The site on this HTH gntR-type domain-containing protein posed a mixed chemical problem: greasy helical side chains lay beside acidic residues and loops with exposed backbone. A nanobody had to cover the hydrocarbon without stranding the polar groups. The structures and binding effects described here were all computed, not measured.

Target: MVDFRSEEPIYVQIARQIEELVAEGYLVVGDQLPTVREMAAELSINFNTVARAYRLLDESRIISTQRGRGTYIWEKPSEEAGEALKEATLENLLQKMIKEIESRGYSYQEIMKVLQRLQNEKGLEKEDKQETK

Starting nanobody: DVQLVESGGGVVQPGGSLRLSCVASGYTVSSAASGWYRQAPGKEREKVAHISLSGSTEYADSAKGRFTISRDESKNTVYLQMNSLRPEDTAAYYCRAFVLAGMEEYWGQGTLVTVSS

Backbone model:
Amino acid sequence: MVDFRSEEPIYVQIARQIEELVAEGYLVVGDQLPTVREMAAELSINFNTVARAYRLLDESRIISTQRGRGTYIWEKPSEEAGEALKEATLENLLQKMIKEIESRGYSYQEIMKVLQRLQNEKGLEKEDKQETK
Amino acid sequence: DVQLVESGGGVVQPGGSLRLSCVASGYTVSSAASGWYRQAPGKEREKVAHISLSGSTEYADSAKGRFTISRDESKNTVYLQMNSLRPEDTAAYYCRAFVLAGMEEYWGQGTLVTVSS
């Protein structure tokens, strides 16, 4: 269900819920999705919002759109195949957290300073290419 | 207006059978994925079976081999045929539908199944 009161973008909600239906088996490979126009009309939202959701799912290889064949489920979600959807979800979570932190009186620059310090700590733990010395 | 109305529950002896019906209105069952869920007293609601948009079925381990989910487009109805019923199948059974156009989820009000001697 799409929640218009949520701070999560509508296109992310659409994409995430379709992915969940595929993961749960309610949608299987080859199942047809409504057209962008049909979905936008049913949700009473902008056509471009639905198009963005479908593009995200296509980039994640969950759906495919072919001229004359419509839009259908192409692959079940995998950790690697779902990178675009994961990135959009992460971005939404971060924006929500940043907004909350700023509402408590911290500046964006303070947030970035702490994030950079934490990144440096993880970089030391990452041990990339340690075999190369 | 979308409605899901379950029926077919009742009291039955162990080993008996019941067929639950979920009559949909406000959408076509062929344009939705559907499932049956149950909730026993004091327990969490659990999925029993589902039928995908294209008609593929999947069952919980507790239902495999005994229950069959199906749909009849001409009657706009989703069924759950329950055979070889056991006392642990006693629960309220709920129909769930996900109508993909509009991204809407619907639940029925439930039908009670009691399996006891």

Numbering runs sequentially along each chain, not by an antibody scheme. All mutations were in the binder, each made on the best design so far, the incumbent.

## Variant 1: CDR1 and CDR3

Engineered into the starting design, T to P at position 28 and M to L at position 103 were predicted to preserve binding. Neither residue at 28 engaged the target steadily. Leucine 103 kept target I18 and M39, exchanging V2, Q17 and L43 for I14 and a backbone hydrogen bond with M1, apparently an even trade. The incumbent stayed.

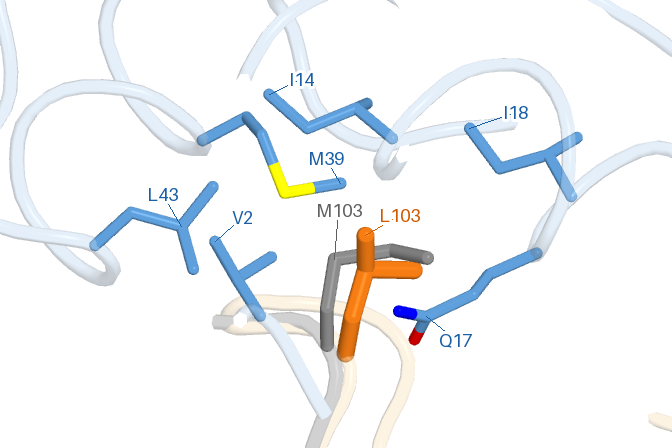
M to L at 103 near target I14, I18 and M39, with the old side chain gray, the new orange and target residues blue. In every panel, a dashed line is a polar contact in that particular model; the text follows the consensus of the predictions, so the two can differ.

## Variant 2: positions 35 and 100

With G to D at position 35 and L to P at position 100, the predicted hold loosened drastically, and no reliable pose emerged. Binder L100 had covered target L27, L33 and P34, while G35 grazed Y26. Proline may have distorted CDR3, or aspartate buried a charge.

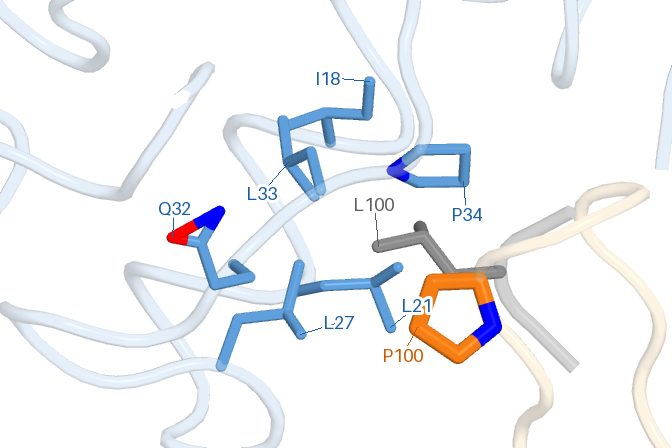
L to P at 100 near target L27, L33 and P34.

## Variant 3: the leucines

The variant with L to V at position 53 and L to M at position 100 was predicted to bind worse and could not be placed confidently. Binder L53 had rested against target L27 and D31, its backbone bonded to Y26. Both replacements stayed hydrophobic, suggesting that shape mattered too.

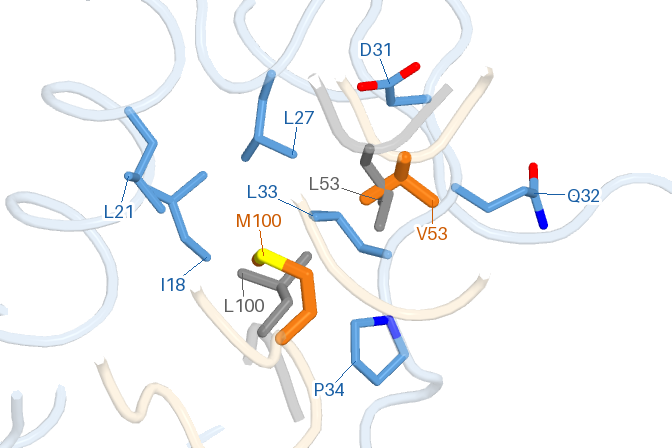
L to V at 53 and L to M at 100 near target L27, D31 and P34.

## Variant 4: positions 98 and 102

Introduced together, F to D at position 98 and G to I at position 102 were predicted to weaken binding severely, leaving the pose uncertain. Binder F98 had leaned on target L21, a poor partner for a carboxylate. Isoleucine may also have crowded target M39, E42 and L43, which the glycine had only brushed.

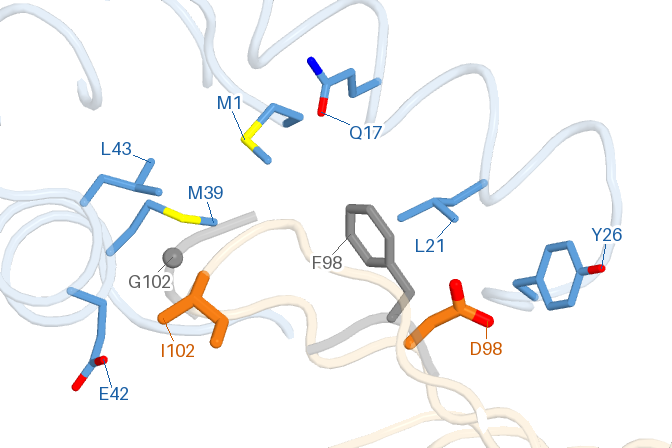
F to D at 98 and G to I at 102 near target L21, M39, E42 and L43.

## Variant 5: positions 100 and 102

With L to I at position 100 and G to R at position 102, the predicted hold tightened. Isoleucine kept target L27 and P34 but released L33, while arginine formed a salt bridge with target E42. Binder M103 and E104 also picked up target M1, and M103 reached I14. The charge pair was a plausible contributor, though neither mutation was tested alone. This became the incumbent.

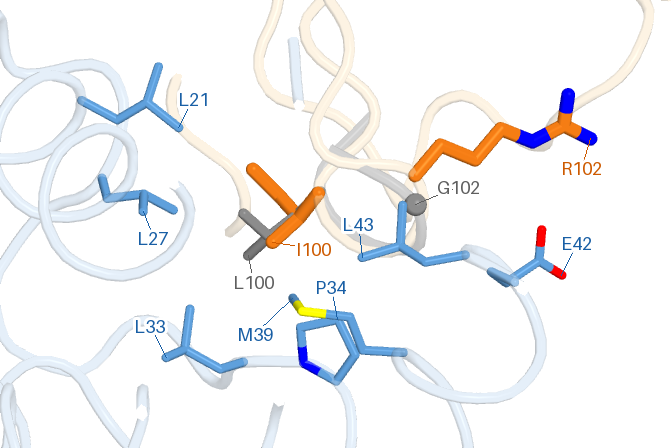
L to I at 100 and G to R at 102 near target L27, P34 and E42.

## Variant 6: positions 52 and 96

The variant with S to Y at position 52 and R to V at position 96 was predicted to bind far worse, without a trustworthy pose. Binder R96 had paired with target E24 and lain against Y26; valine offered neither its charge nor its reach. Tyrosine added bulk where serine had skimmed the target loop.

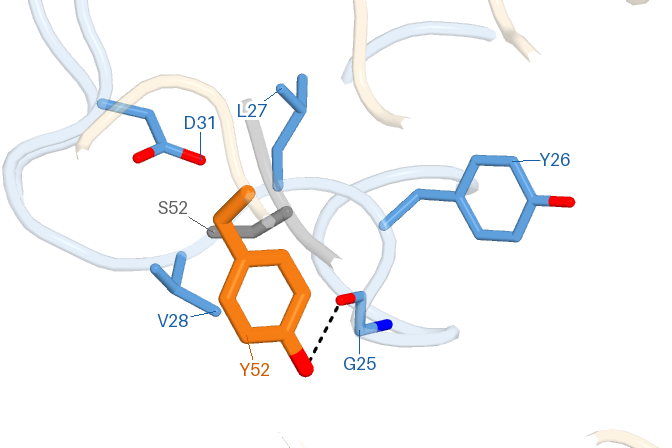
S to Y at 52 near target G25, Y26, V28 and D31.

## Variant 7: aromatics in CDR3

Engineered into the incumbent, I to Y at position 100 and R to F at position 102 were predicted to loosen binding sharply. No dependable pose remained. Phenylalanine could not replace the salt bridge to target E42, and tyrosine may have been too large for the patch at target L27 and P34.

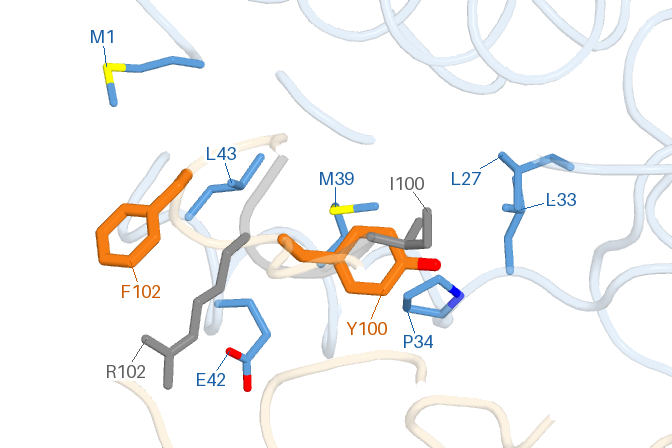
I to Y at 100 and R to F at 102 near target L27, P34 and E42.

## Variant 8: shorter side chains

With I to G at position 100 and E to D at position 104, the predicted hold loosened. Glycine abandoned target L27 and P34, and aspartate scarcely reached M1. Binder R102 lost its salt bridge and M103 its backbone bond, and fresh packing elsewhere apparently did not compensate.

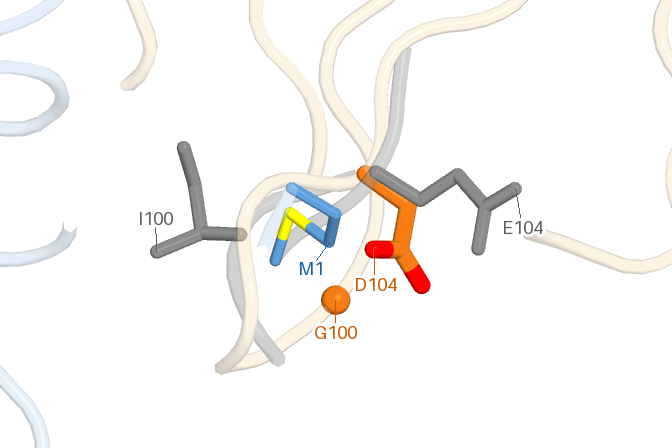
I to G at 100 and E to D at 104 with target M1, the old binder superimposed on the new pose.

## Variant 9: positions 52 and 53

The variant with S to R at position 52 and L to H at position 53 was predicted to bind much worse. Arginine gained a salt bridge with target D31, and histidine bonded to the backbone of Q32. However, position 53 lost target L27 and its backbone bond to Y26, and binder Y37 also released Y26. The new polar contacts seemed poor substitutes.

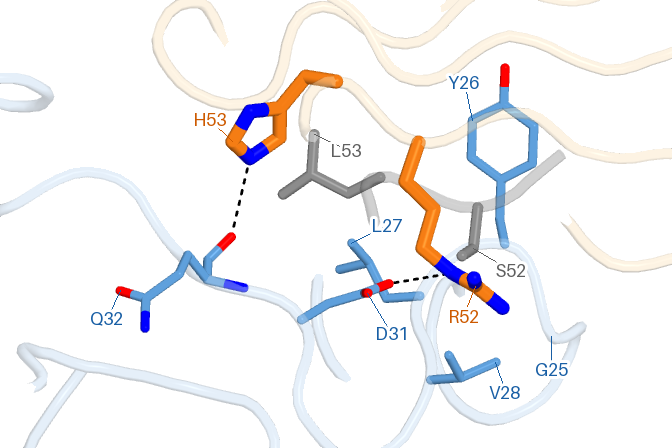
S to R at 52 and L to H at 53 near target Y26, D31 and Q32.

## Variant 10: positions 57 and 103

Added to the incumbent, T to P at position 57 and M to L at position 103 were predicted to tighten binding. Position 57 had no lasting contact before or after. Leucine retained target I14, M39 and the M1 backbone bond but shed V2, Q17, I18 and L43, so contacts did not explain the gain. Proline may have stiffened CDR2, though its effect was not isolated. Both were carried forward.

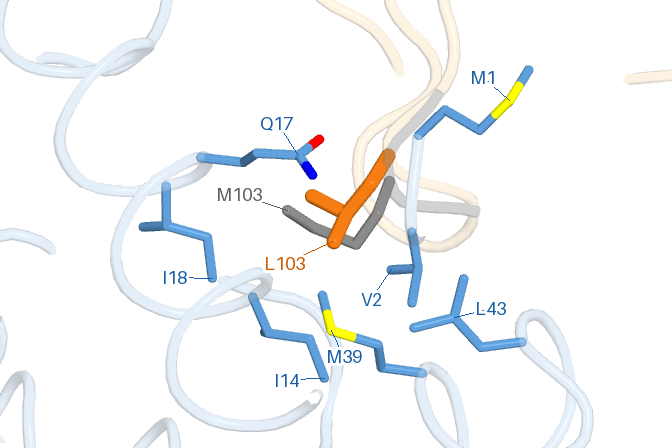
M to L at 103 near target M1, I14 and M39.

## Variant 11: positions 53 and 56

With L to I at position 53 and S to R at position 56, the predicted hold loosened. Arginine settled against target V28, but isoleucine kept only L27, losing D31 and the Y26 backbone bond. Branching next to the main chain may have disturbed that pairing.

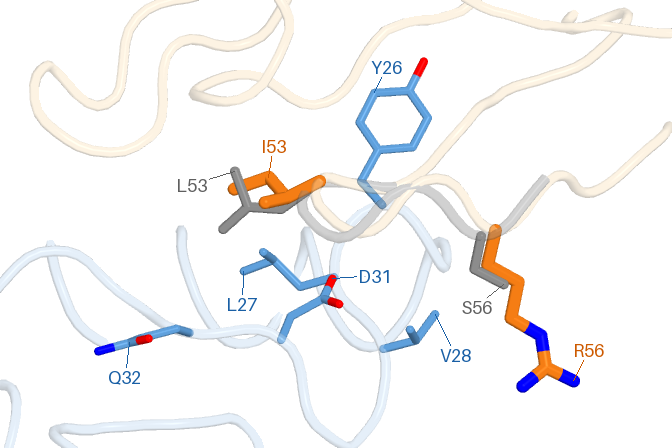
L to I at 53 and S to R at 56 near target Y26, L27 and V28.

## Variant 12: positions 33 and 56

The variant with A to G at position 33 and S to V at position 56 was predicted to bind about as well and was not retained. Glycine largely withdrew from target Y26, binder R96 lost its hydrogen bond there, and valine, like serine, only grazed target V28. The alanine methyl seemed dispensable in this pairing.

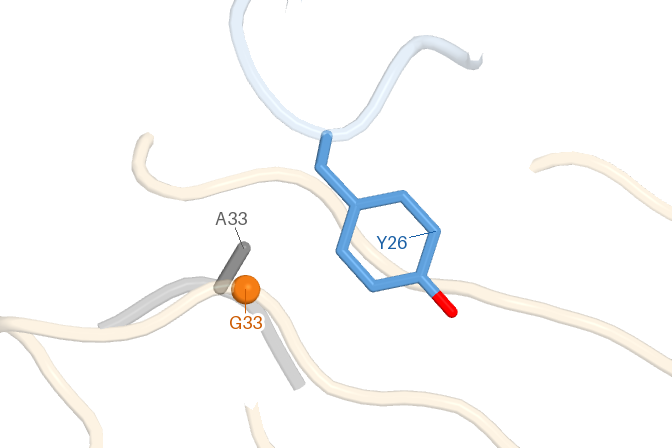
A to G at 33 beside target Y26.

## Variant 13: positions 100 and 103

Placed in the incumbent, I to P at position 100 and L to A at position 103 were predicted to weaken binding greatly, with no credible pose. Proline constrained the backbone beside target L27 and P34, and alanine was probably too short to cover I14 and M39.

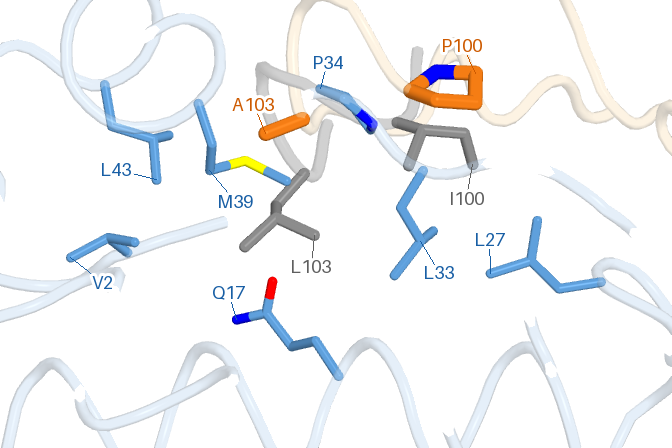
I to P at 100 and L to A at 103 near target L27, P34 and M39.

## Variant 14: positions 28 and 56

With T to P at position 28 and S to V at position 56, the predicted hold was essentially unchanged, and the incumbent stayed. Position 28 remained clear of the interface and 56 still just brushed target V28, so both looked peripheral.

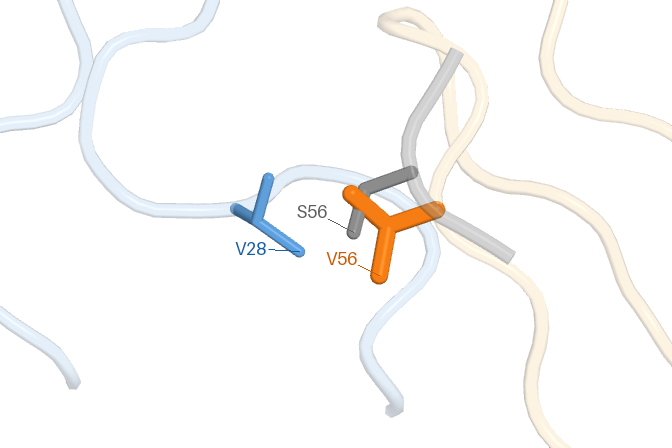
S to V at 56 beside target V28.

## Variant 15: positions 53 and 103

The variant with L to M at position 53 and L to K at position 103 was predicted to bind far worse and lacked a convincing pose. Lysine brought charge to the greasy surface of target I14 and M39, while methionine may have fitted less snugly against target L27.

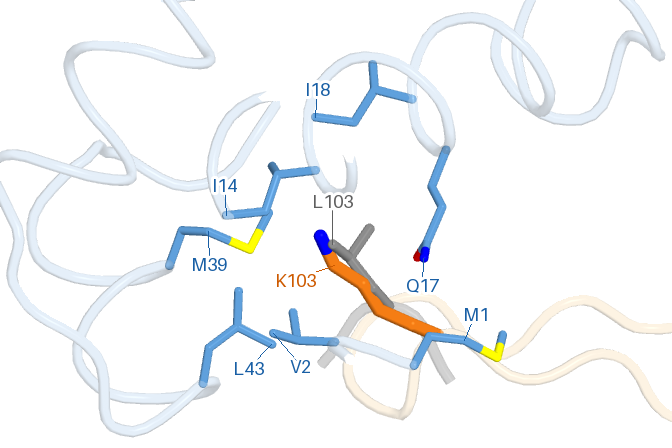
L to K at 103 near target I14, I18 and M39.

## Variant 16: positions 58 and 100

Engineered into the incumbent, E to K at position 58 and I to M at position 100 were predicted to loosen binding. Lysine hardly touched target E24, forming no salt bridge. Methionine kept target L27 and P34 and added L21, so the contacts offered no clear explanation.

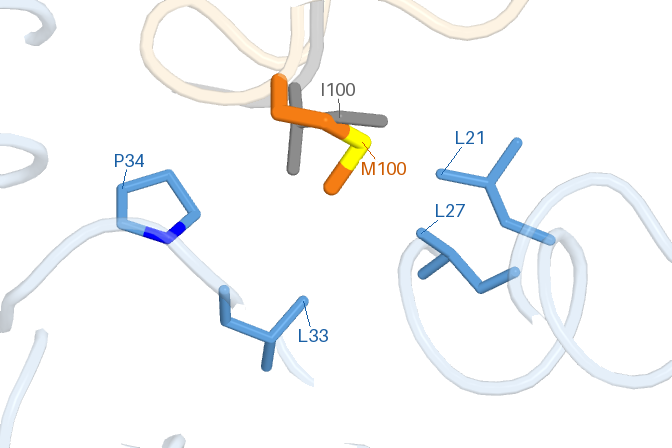
I to M at 100 near target L21, L27 and P34.

## Variant 17: positions 98 and 103

With F to L at position 98 and L to Y at position 103, the predicted hold loosened greatly and the pose became unreliable. Leucine offered target L21 less surface than the ring had, and tyrosine may have overfilled the space by target I14 and M39.

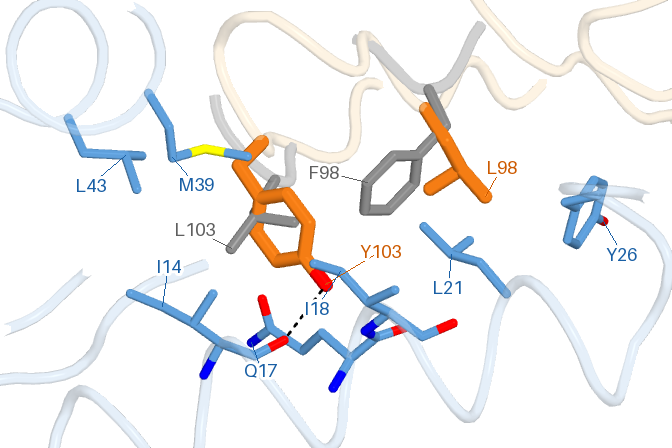
F to L at 98 and L to Y at 103 near target I14, L21 and M39.

## Variant 18: positions 50 and 52

The variant with H to T at position 50 and S to F at position 52 was predicted to bind far worse. Threonine lost the histidine's packing and its hydrogen bond to the target G25 backbone. Phenylalanine spread from target V28 onto G25 and Y26, but binder L53 lost its backbone bond to Y26, suggesting that the ring wedged the loops apart.

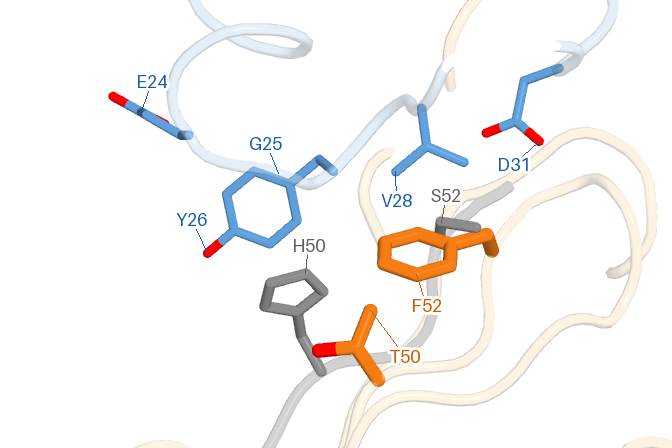
H to T at 50 and S to F at 52 near target G25, Y26 and V28.

## What the target wanted

Variant 10 was the best overall, carrying P57, I100, R102 and L103. It was predicted to bind far better than the start, with moderate confidence in the modelled interface.

Final nanobody: DVQLVESGGGVVQPGGSLRLSCVASGYTVSSAASGWYRQAPGKEREKVAHISLSGSPEYADSAKGRFTISRDESKNTVYLQMNSLRPEDTAAYYCRAFVIARLEEYWGQGTLVTVSS

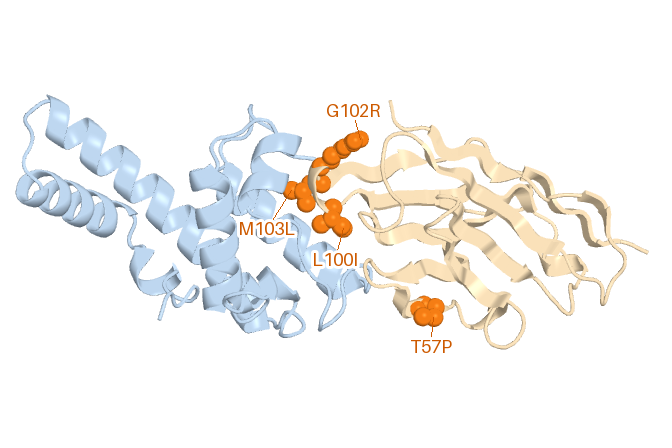
The final complex, target pale blue and binder pale orange, with side chains differing from the start as orange spheres.

Because mutations came in pairs, preferences at single positions remained inferences. Along the target loop, the predictions favored binder H50 bonded to G25, Y37 and R96 on Y26, L53 against L27 with its backbone paired to Y26, and S54 bonded to D31. Position 52 fared best small, and the best design held proline at 57, outside the interface.

In CDR3, they favored phenylalanine at 98 against target L21, isoleucine or leucine at 100 against L27 and P34, arginine at 102 facing E42, and leucine or methionine at 103 against I14 and M39. They argued against replacing binder L53, putting charge at 98 or 103, putting proline or methionine at 100, and shrinking 100 or 103 or making either aromatic.